An arginine stood at one edge of this site, where the starting binder gathered acidic and aromatic residues around it. It belonged to the target, an endonuclease domain-containing protein from Micrococcaceae, whose sequence here may represent a single domain. The binder was a 90-residue minibinder.

Target sequence: MLDRHKGTPGIRRARLALEQARVGADSAPETRLRLALERAGLPEPELNQPTELGFGVVREPDLGYREQRVAVEYEGEGHSEPAQIVRDIEREEDYSRAGWHLVRISKRHMGNDARSAVSKVLAAMQERGWTPK

Starting design: MLTERQKRILEGYMQLKDLEEIDVDKSPNSATLSLYKDDDGEPYASVSIKPEDDVEEVLSELKGALEKLSEEDYNFVVFQIEDAIEELKQ

The predicted pose of the binder on its target:
């Protein structure tokens, strides 16, 4: 069934389709987001990779596009406990200071096959010079 | 130790009465501010911000959406607009 020739355009789409069929509503939101981004034609992101942001700061975003310096993180809904709010602020400032765009995605962006989340990440990528092929 | 900006943001979120979230999505030449009252995926109000805008111009585009907010929520929206404009000018 699946074409096994690496690099053929249909192989990636077939792989994504099979992976999507396996991934259900109970799958981790980060996984559902990654698949939605790739199905929309965005490049395959790096997953949880250490990212040097200067001044000894290293972050591991859920999804990353290093060439464009776009980080994508799935976050809980609304505001949270004070300690979590502080950590979220520090994270945003670390990325911003390093010239990275941090795209924060929450449950509200995941509806309609993550349409809103895809739109936010796409906008960030295009502002950073990425063009669809 | 928290910076003054960090303290203001923390205070703003802890004091929200009407909004659940204020999302500011910044690009090199613009920002989008979206106000959410719940988690249904549709913003209560949204506005585009450019580096040449002033705060009053942005507030006028939000118009009546701001009239129904508590003083705390309103002040935090104003802060977020000011902060976004300042960052865009850098």

In the starting complex, the binder's first helix lay along the target's Pro82, Ile85, Val86 and Ile89, with polar links to Glu93. The binder's strands met a more charged surface that included the target's His101, Arg104, Lys120 and that arginine, Arg108.

All structures and outcomes below came from computational prediction, and none was confirmed by experiment. Each candidate was made from the current lead, at first the starting design, and compared with it.

## Candidate 1: T3P

T3P underperformed the starting design in silico. The binder's Thr3, in the loop before the first helix, had made no lasting contact with the target, yet with proline the model could not place the binder reliably. The contacts did not explain this, though proline may have constrained the backbone entering the helix.

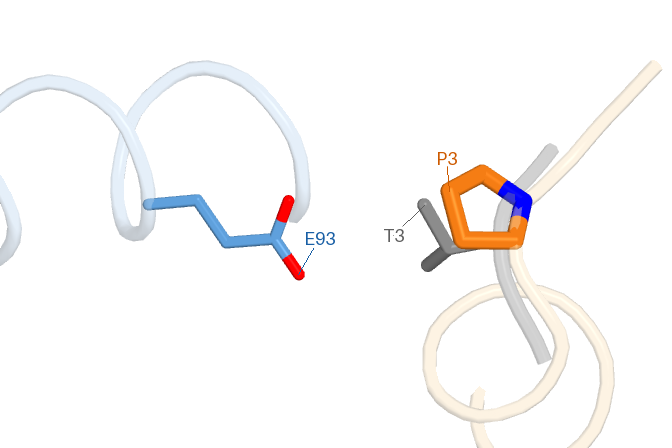
T3P near the target's Glu93, with the old side chain gray, the new one orange and target residues blue. The close-ups each come from a single predicted structure, whose polar contacts are dashed; the discussion ignores those that don't recur across predictions.

## Candidate 2: Q6E and M14Q

With Q6E and M14Q, the design was less likely to bind, by the model. In the binder's first helix, Gln6 had rested against the target's Ile89 and Glu93 and hydrogen-bonded to the latter, while Met14 had covered Pro82 and Ile85. The candidate's placement was uncertain, and this comparison could not divide the loss between the changes.

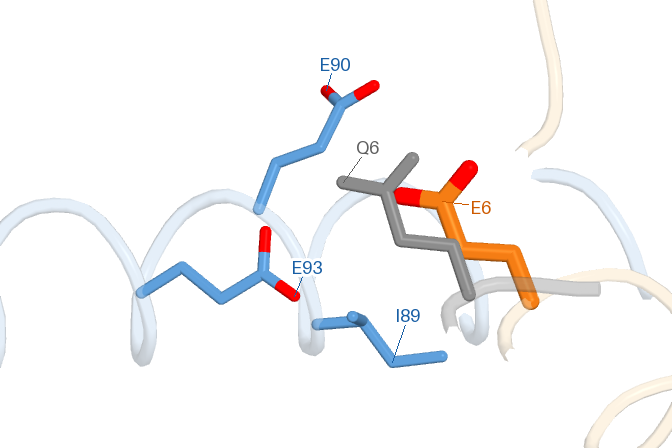
Q6E with the target's Ile89, Glu90 and Glu93.

## Candidate 3: Q6E and I9P

Pairing Q6E with I9P made the design far less likely to bind, by the model. The binder's Ile9 had leaned on the target's Ile89, as had Gln6, and no dependable arrangement emerged without them. Proline lacks the backbone NH that a helix needs, so it may have distorted the first helix, but its effect was not tested separately.

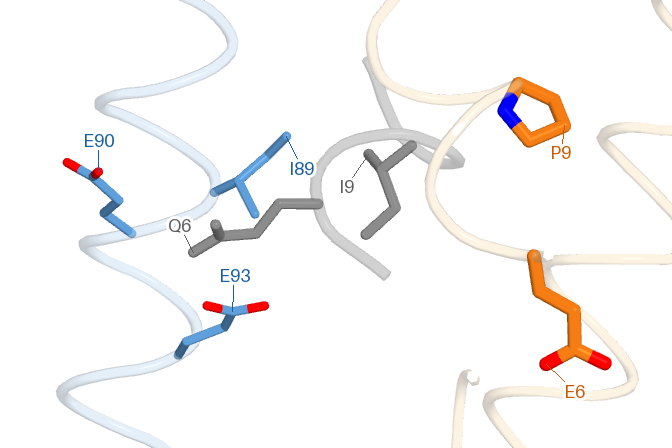
Q6E and I9P laid onto the earlier pose, with the target's Ile89, Glu90 and Glu93.

## Candidate 4: E21K

E21K underperformed badly in silico. Glu21, on the binder's first strand, had lain against the target's Arg108. Lysine reversed the charge beside that arginine, so repulsion was a plausible reason why the model no longer settled on a complex.

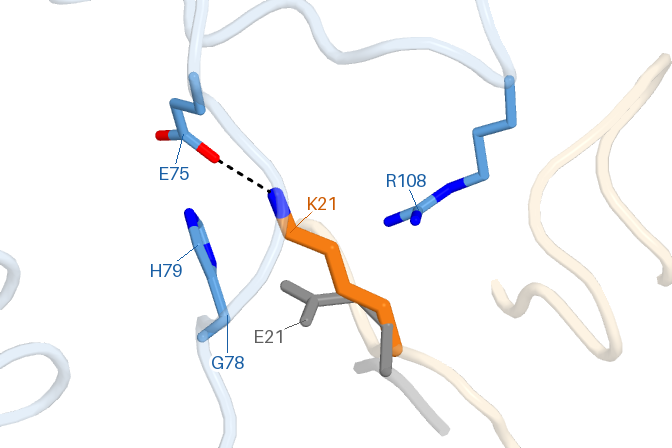
E21K with the target's Glu75, Gly78, His79 and Arg108.

## Candidate 5: L2P

By the model, L2P left the design much less likely to bind. The binder's Leu2 had reached from the opening loop to the target's Val86, and the proline version had no well-defined placement. Proline's short ring probably could not cover the valine as leucine had, and it also restricted the backbone.

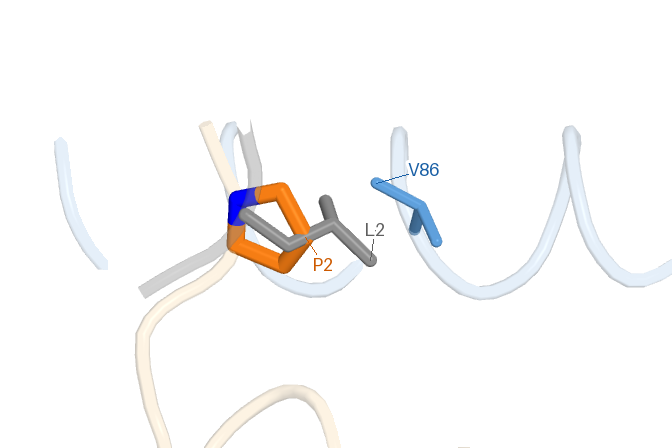
L2P with the target's Val86.

## Candidate 6: Y13S and E21S

Together, Y13S and E21S underperformed the current lead in silico. Tyr13, in the binder's first helix, had sat against the target's His79 and Ile85, and Glu21 against Arg108. Serine is too short to stand in for either, which may explain the uncertain complex, although the cost of each change remained unknown.

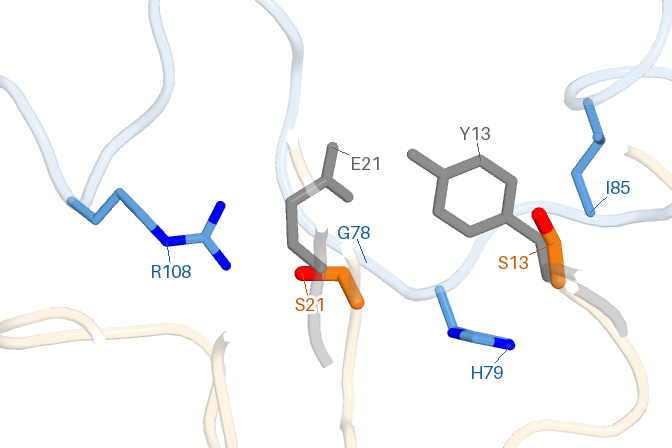
Y13S and E21S with the target's Gly78, His79, Ile85 and Arg108.

## Candidate 7: Q6H and V24Y

The candidate carrying Q6H and V24Y was far less likely to bind, by the model. Histidine replaced the binder's flexible hydrogen-bonding partner for the target's Glu93 with a rigid ring. Tyrosine added bulk on the first strand, where Val24 had only grazed the target's Arg104. Either could have unsettled the complex, which was no longer predicted with confidence.

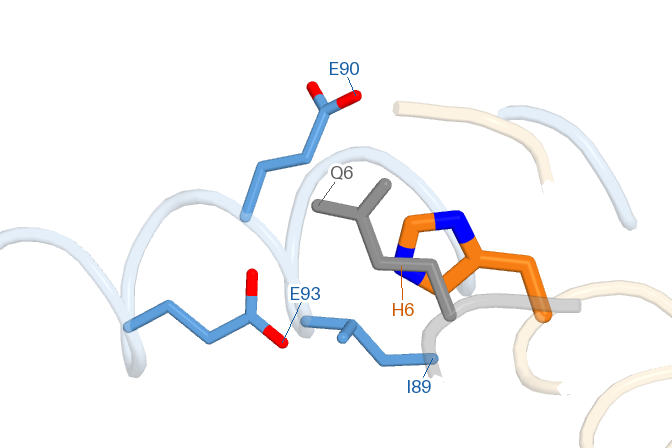
Q6H with the target's Ile89, Glu90 and Glu93.

## Candidate 8: Q6E

On its own, Q6E underperformed by a wide margin in silico. The amide of the binder's Gln6 could donate a hydrogen bond to the target's Glu93, whereas glutamate, of nearly the same shape, ordinarily cannot and brings a like charge. That mismatch probably explained the loss of a reliable placement. This change was enough to do harm without its partners from candidates 2 and 3.

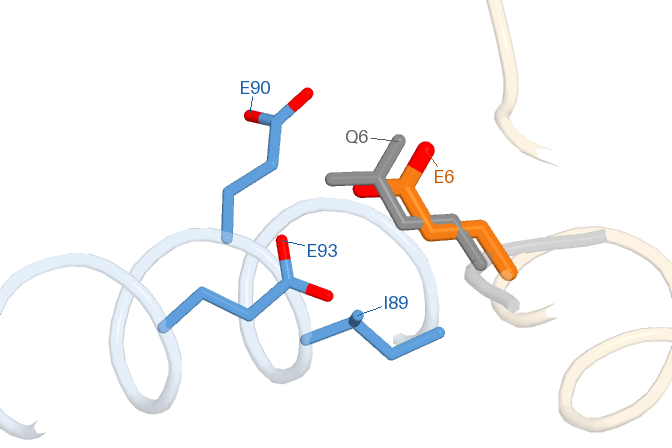
Q6E alone with the target's Ile89, Glu90 and Glu93.

## Candidate 9: L10N

L10N made the design much less likely to bind, by the model. From the binder's first helix, Leu10 had nestled among the target's Pro82, Ile85 and Val86. With asparagine the complex was poorly defined, presumably because this nonpolar patch offered little to a polar amide.

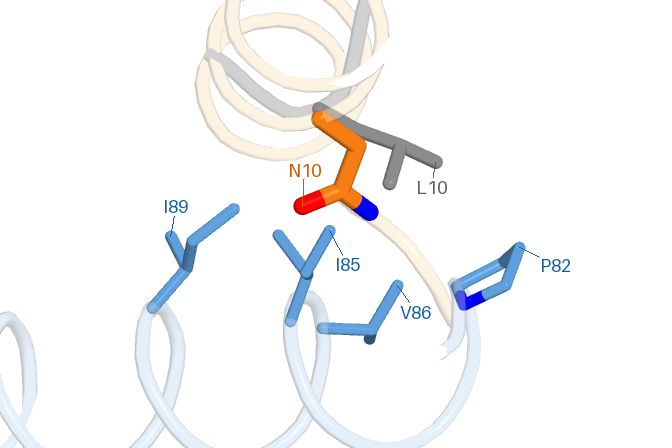
L10N laid onto the earlier pose, with the target's Pro82, Ile85, Val86 and Ile89.

## Candidate 10: Y36M

In silico, Y36M underperformed severely. Tyr36, on the binder's second strand, had lain against the target's Arg108, and methionine gave no trustworthy arrangement. An aromatic ring offers a flat, electron-rich face that suits arginine, and a flexible thioether chain was probably a poor substitute.

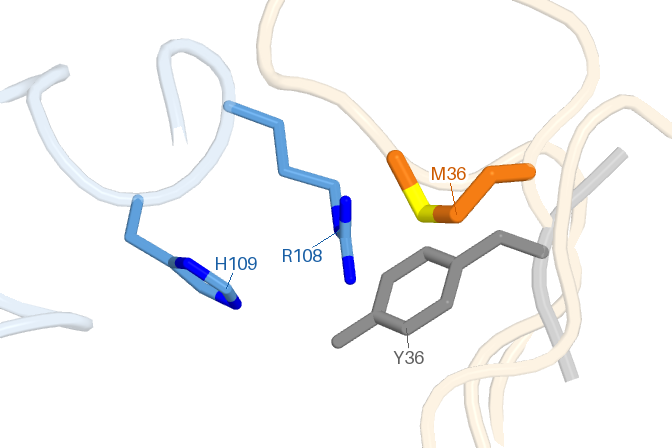
Y36M with the target's Arg108 and His109.

## Candidate 11: L10F

L10F was far less likely to bind than the current lead, by the model. Phenylalanine kept the binder's position 10 nonpolar, yet the fit against the target's Pro82, Ile85 and Val86 gave way to an uncertain placement. Taken with L10N, this suggested that the patch needed leucine's size and shape as well as its hydrophobicity.

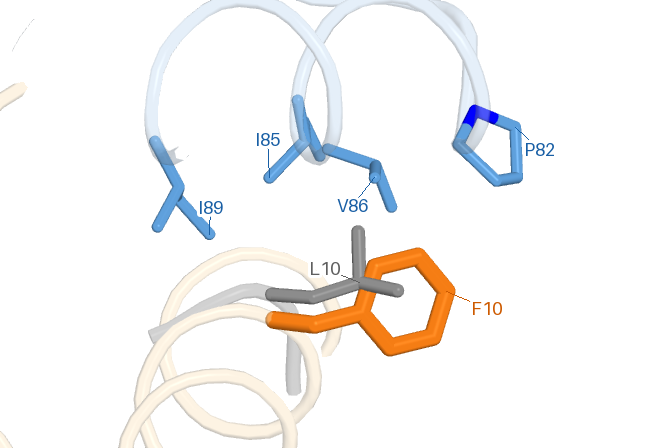
L10F with the target's Pro82, Ile85, Val86 and Ile89.

## Candidate 12: Y13R

Y13R outperformed the starting design by a wide margin in silico. The binder's Tyr13 had simply rested on the target's His79 and Ile85. Arginine kept the Ile85 contact and added a hydrogen bond to the His79 backbone, so its advantage probably lay in combining a long hydrocarbon stem with a hydrogen-donating tip.

Elsewhere, the binder's Glu21 formed a salt bridge with the target's Arg108, though it also came near the like-charged Glu75. The binder's Asp39 no longer sat close to the target's Glu77. This candidate became the current lead.

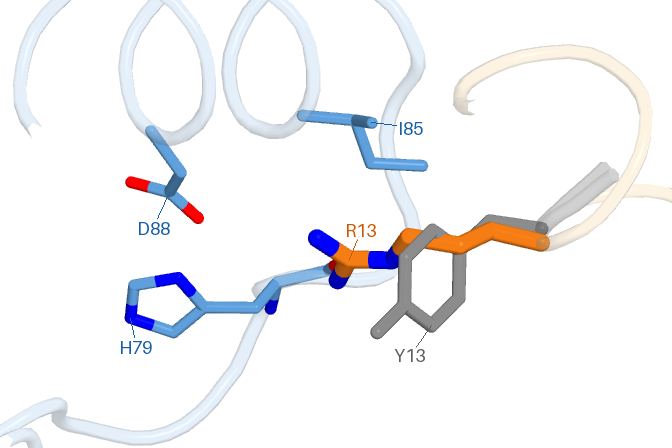
Y13R with the target's His79, Ile85 and Asp88.

## Candidate 13: E20Y and P28S

Adding E20Y and P28S to the current lead made it much less likely to bind, by the model. Glu20, on the binder's first strand, had only brushed the target's Arg108. Pro28, in the loop after that strand, had by now settled against the target's Arg128. The candidate lost both a negative charge and a rigid loop residue, and its ill-defined complex could not be traced to either alone.

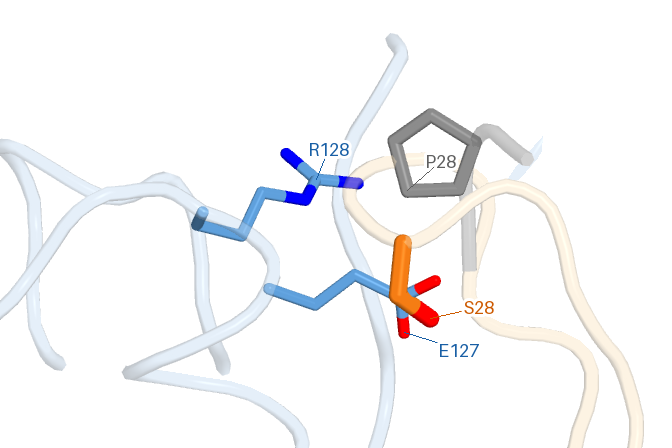
P28S laid onto the earlier pose, with the target's Glu127 and Arg128.

## Candidate 14: P28V

P28V underperformed heavily in silico. Valine is nonpolar and close to proline in size, but no reliable placement remained to preserve the contact with the target's Arg128. The binder's Pro28 may therefore have mattered for shaping the turn between the strands as well as for its surface.

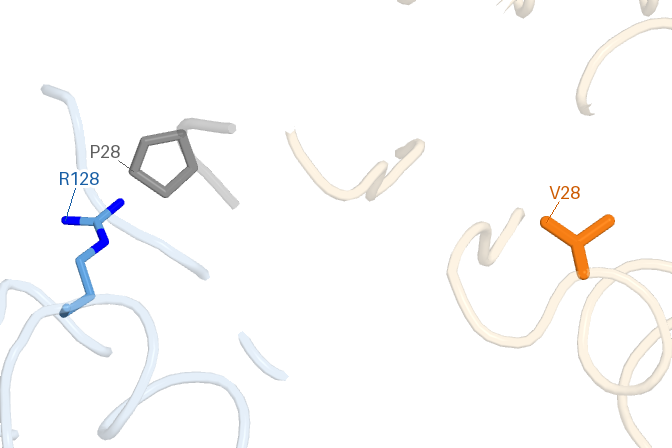
P28V with the target's Arg128.

## Candidate 15: Q80M and E87R

With Q80M and E87R, the design was more likely to bind, by the model. Both lay in the binder's third helix, where position 80 had no persistent target contact before or after. Glu87 had just reached the target's Ser96, while arginine hydrogen-bonded to it and formed a salt bridge with Glu92. Placing a base beside that acid was a plausible source of the gain, although neither change was tried alone.

The binder's Met14 lost its contact with the target's Ile85, and its Lys26 lost a backbone hydrogen bond to His101. Its Glu21 also left the vicinity of the target's Glu75. Both changes were carried into the current lead.

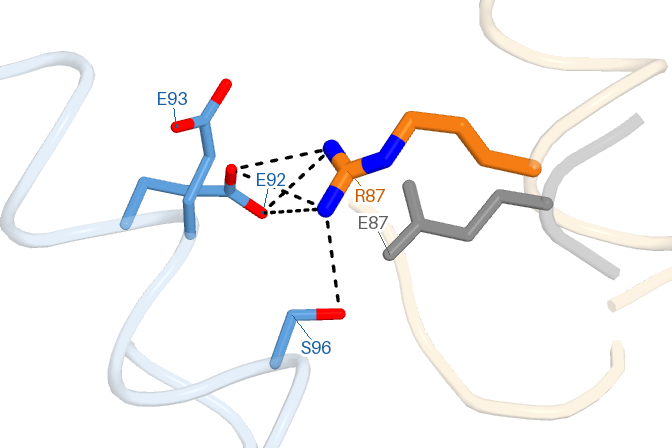
E87R with the target's Glu92, Glu93 and Ser96.

## Candidate 16: R87H

R87H sharply underperformed the current lead in silico. The binder's Arg87 had engaged the target's Glu92 and Ser96, and with histidine the model was unsure where the binder belonged. Histidine is shorter and mostly neutral, which supported the inference that this position needed reach and positive charge.

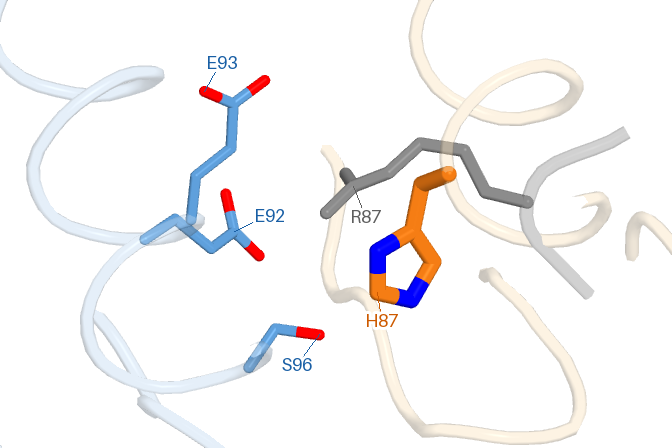
R87H with the target's Glu92, Glu93 and Ser96.

## Candidate 17: M14E

By the model, M14E made the design more likely to bind. Met14, in the binder's first helix, had still rested on the target's Pro82, which glutamate only skimmed. Farther away, the binder's Asp25 came to lie against the target's His101, and its Pro28 against Gly99. The local contacts did not explain the gain, though a small shift of the whole binder may have contributed. M14E joined the current lead.

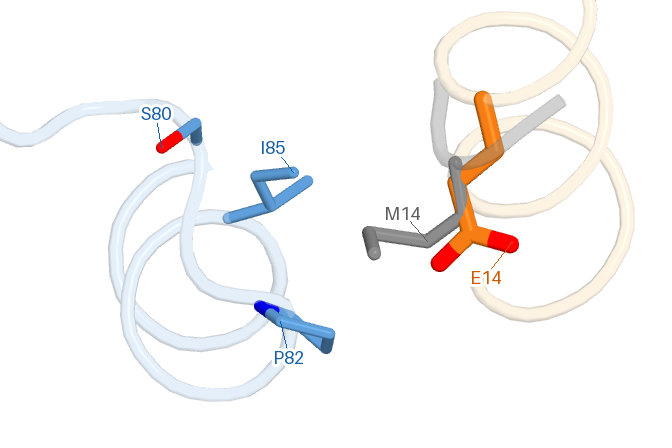
M14E with the target's Ser80, Pro82 and Ile85.

## Candidate 18: R13M

In silico, R13M underperformed by a large margin. The binder's Arg13 had hydrogen-bonded to the backbone of the target's His79 and lain against Ile85. Methionine did neither and made only a glancing contact with Pro82, while the binder's Pro28 lost touch with the target's Gly99. Length alone seemed insufficient here, consistent with a role for arginine's polar tip.

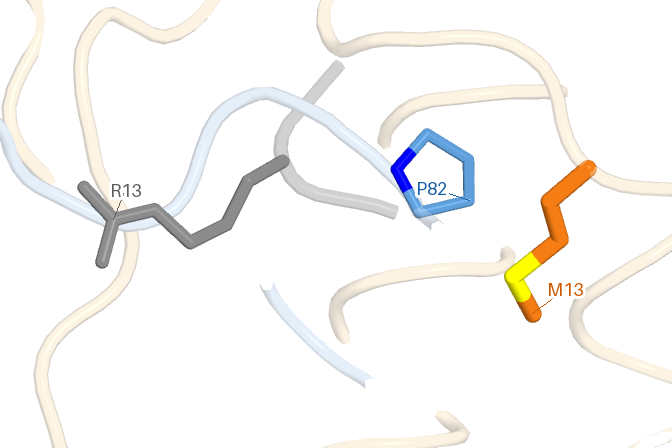
R13M with the target's Pro82, the earlier binder laid onto the new pose.

## Candidate 19: K26L

K26L was less likely to bind than the current lead, by the model. Lys26, on the binder's first strand, had hydrogen-bonded to the target's Ser96. Leucine merely grazed Glu92, Ser96 and His101, and the contact between the binder's Pro28 and the target's Gly99 disappeared. A nonpolar side chain was probably ill suited to these polar surroundings.

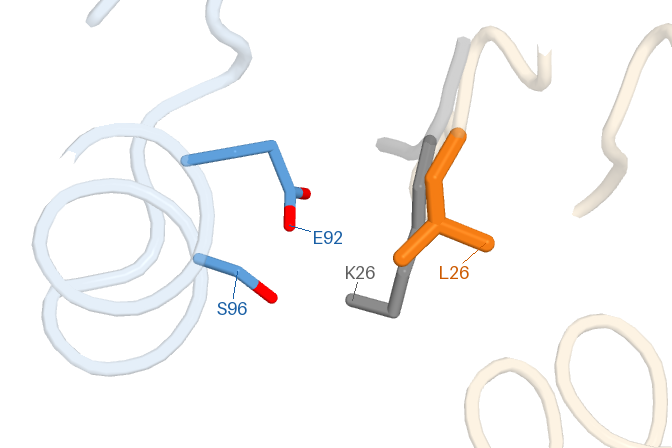
K26L with the target's Glu92 and Ser96.

## What the predictions favor

The best design overall was candidate 17, carrying Y13R, M14E, Q80M and E87R. It far outperformed the starting design in silico, and its interface was predicted with confidence.

Final design: MLTERQKRILEGREQLKDLEEIDVDKSPNSATLSLYKDDDGEPYASVSIKPEDDVEEVLSELKGALEKLSEEDYNFVVFMIEDAIERLKQ

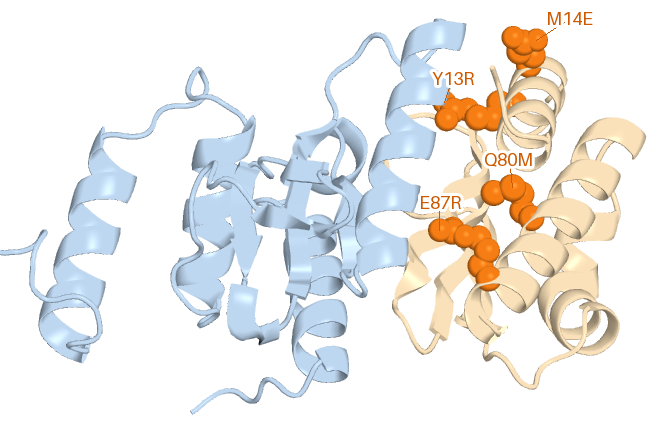
The final complex, with the target pale blue, the binder pale orange and side chains that differ from the start as orange spheres.

Along the target's Pro82, Ile85, Val86 and Ile89, the predictions favored aliphatic side chains: the binder's Leu2, Ile9 and Leu10, the last preferred to both a polar and an aromatic replacement. Around that patch they favored hydrogen donors and bases. The binder's Arg13 reached the target's His79 backbone, Arg5 and Gln6 met Glu93, Arg87 paired with Glu92, and both Arg87 and Lys26 bonded to Ser96. Position 14 did not need to be hydrophobic.

On the target's basic surface, the modelled interface relied on acids, with the binder's Glu21 facing Arg108, Asp23 facing Arg104 and Asp25 facing Lys120. The predictions also favored an aromatic ring at binder position 36, against the target's Arg108, and proline at position 28, against Gly99 and Arg128.

The changes to avoid, by the model, were an acid at binder position 6, a base at 21, nonpolar replacements at 13 or 26, a short and weakly basic side chain at 87, and new prolines near the amino terminus.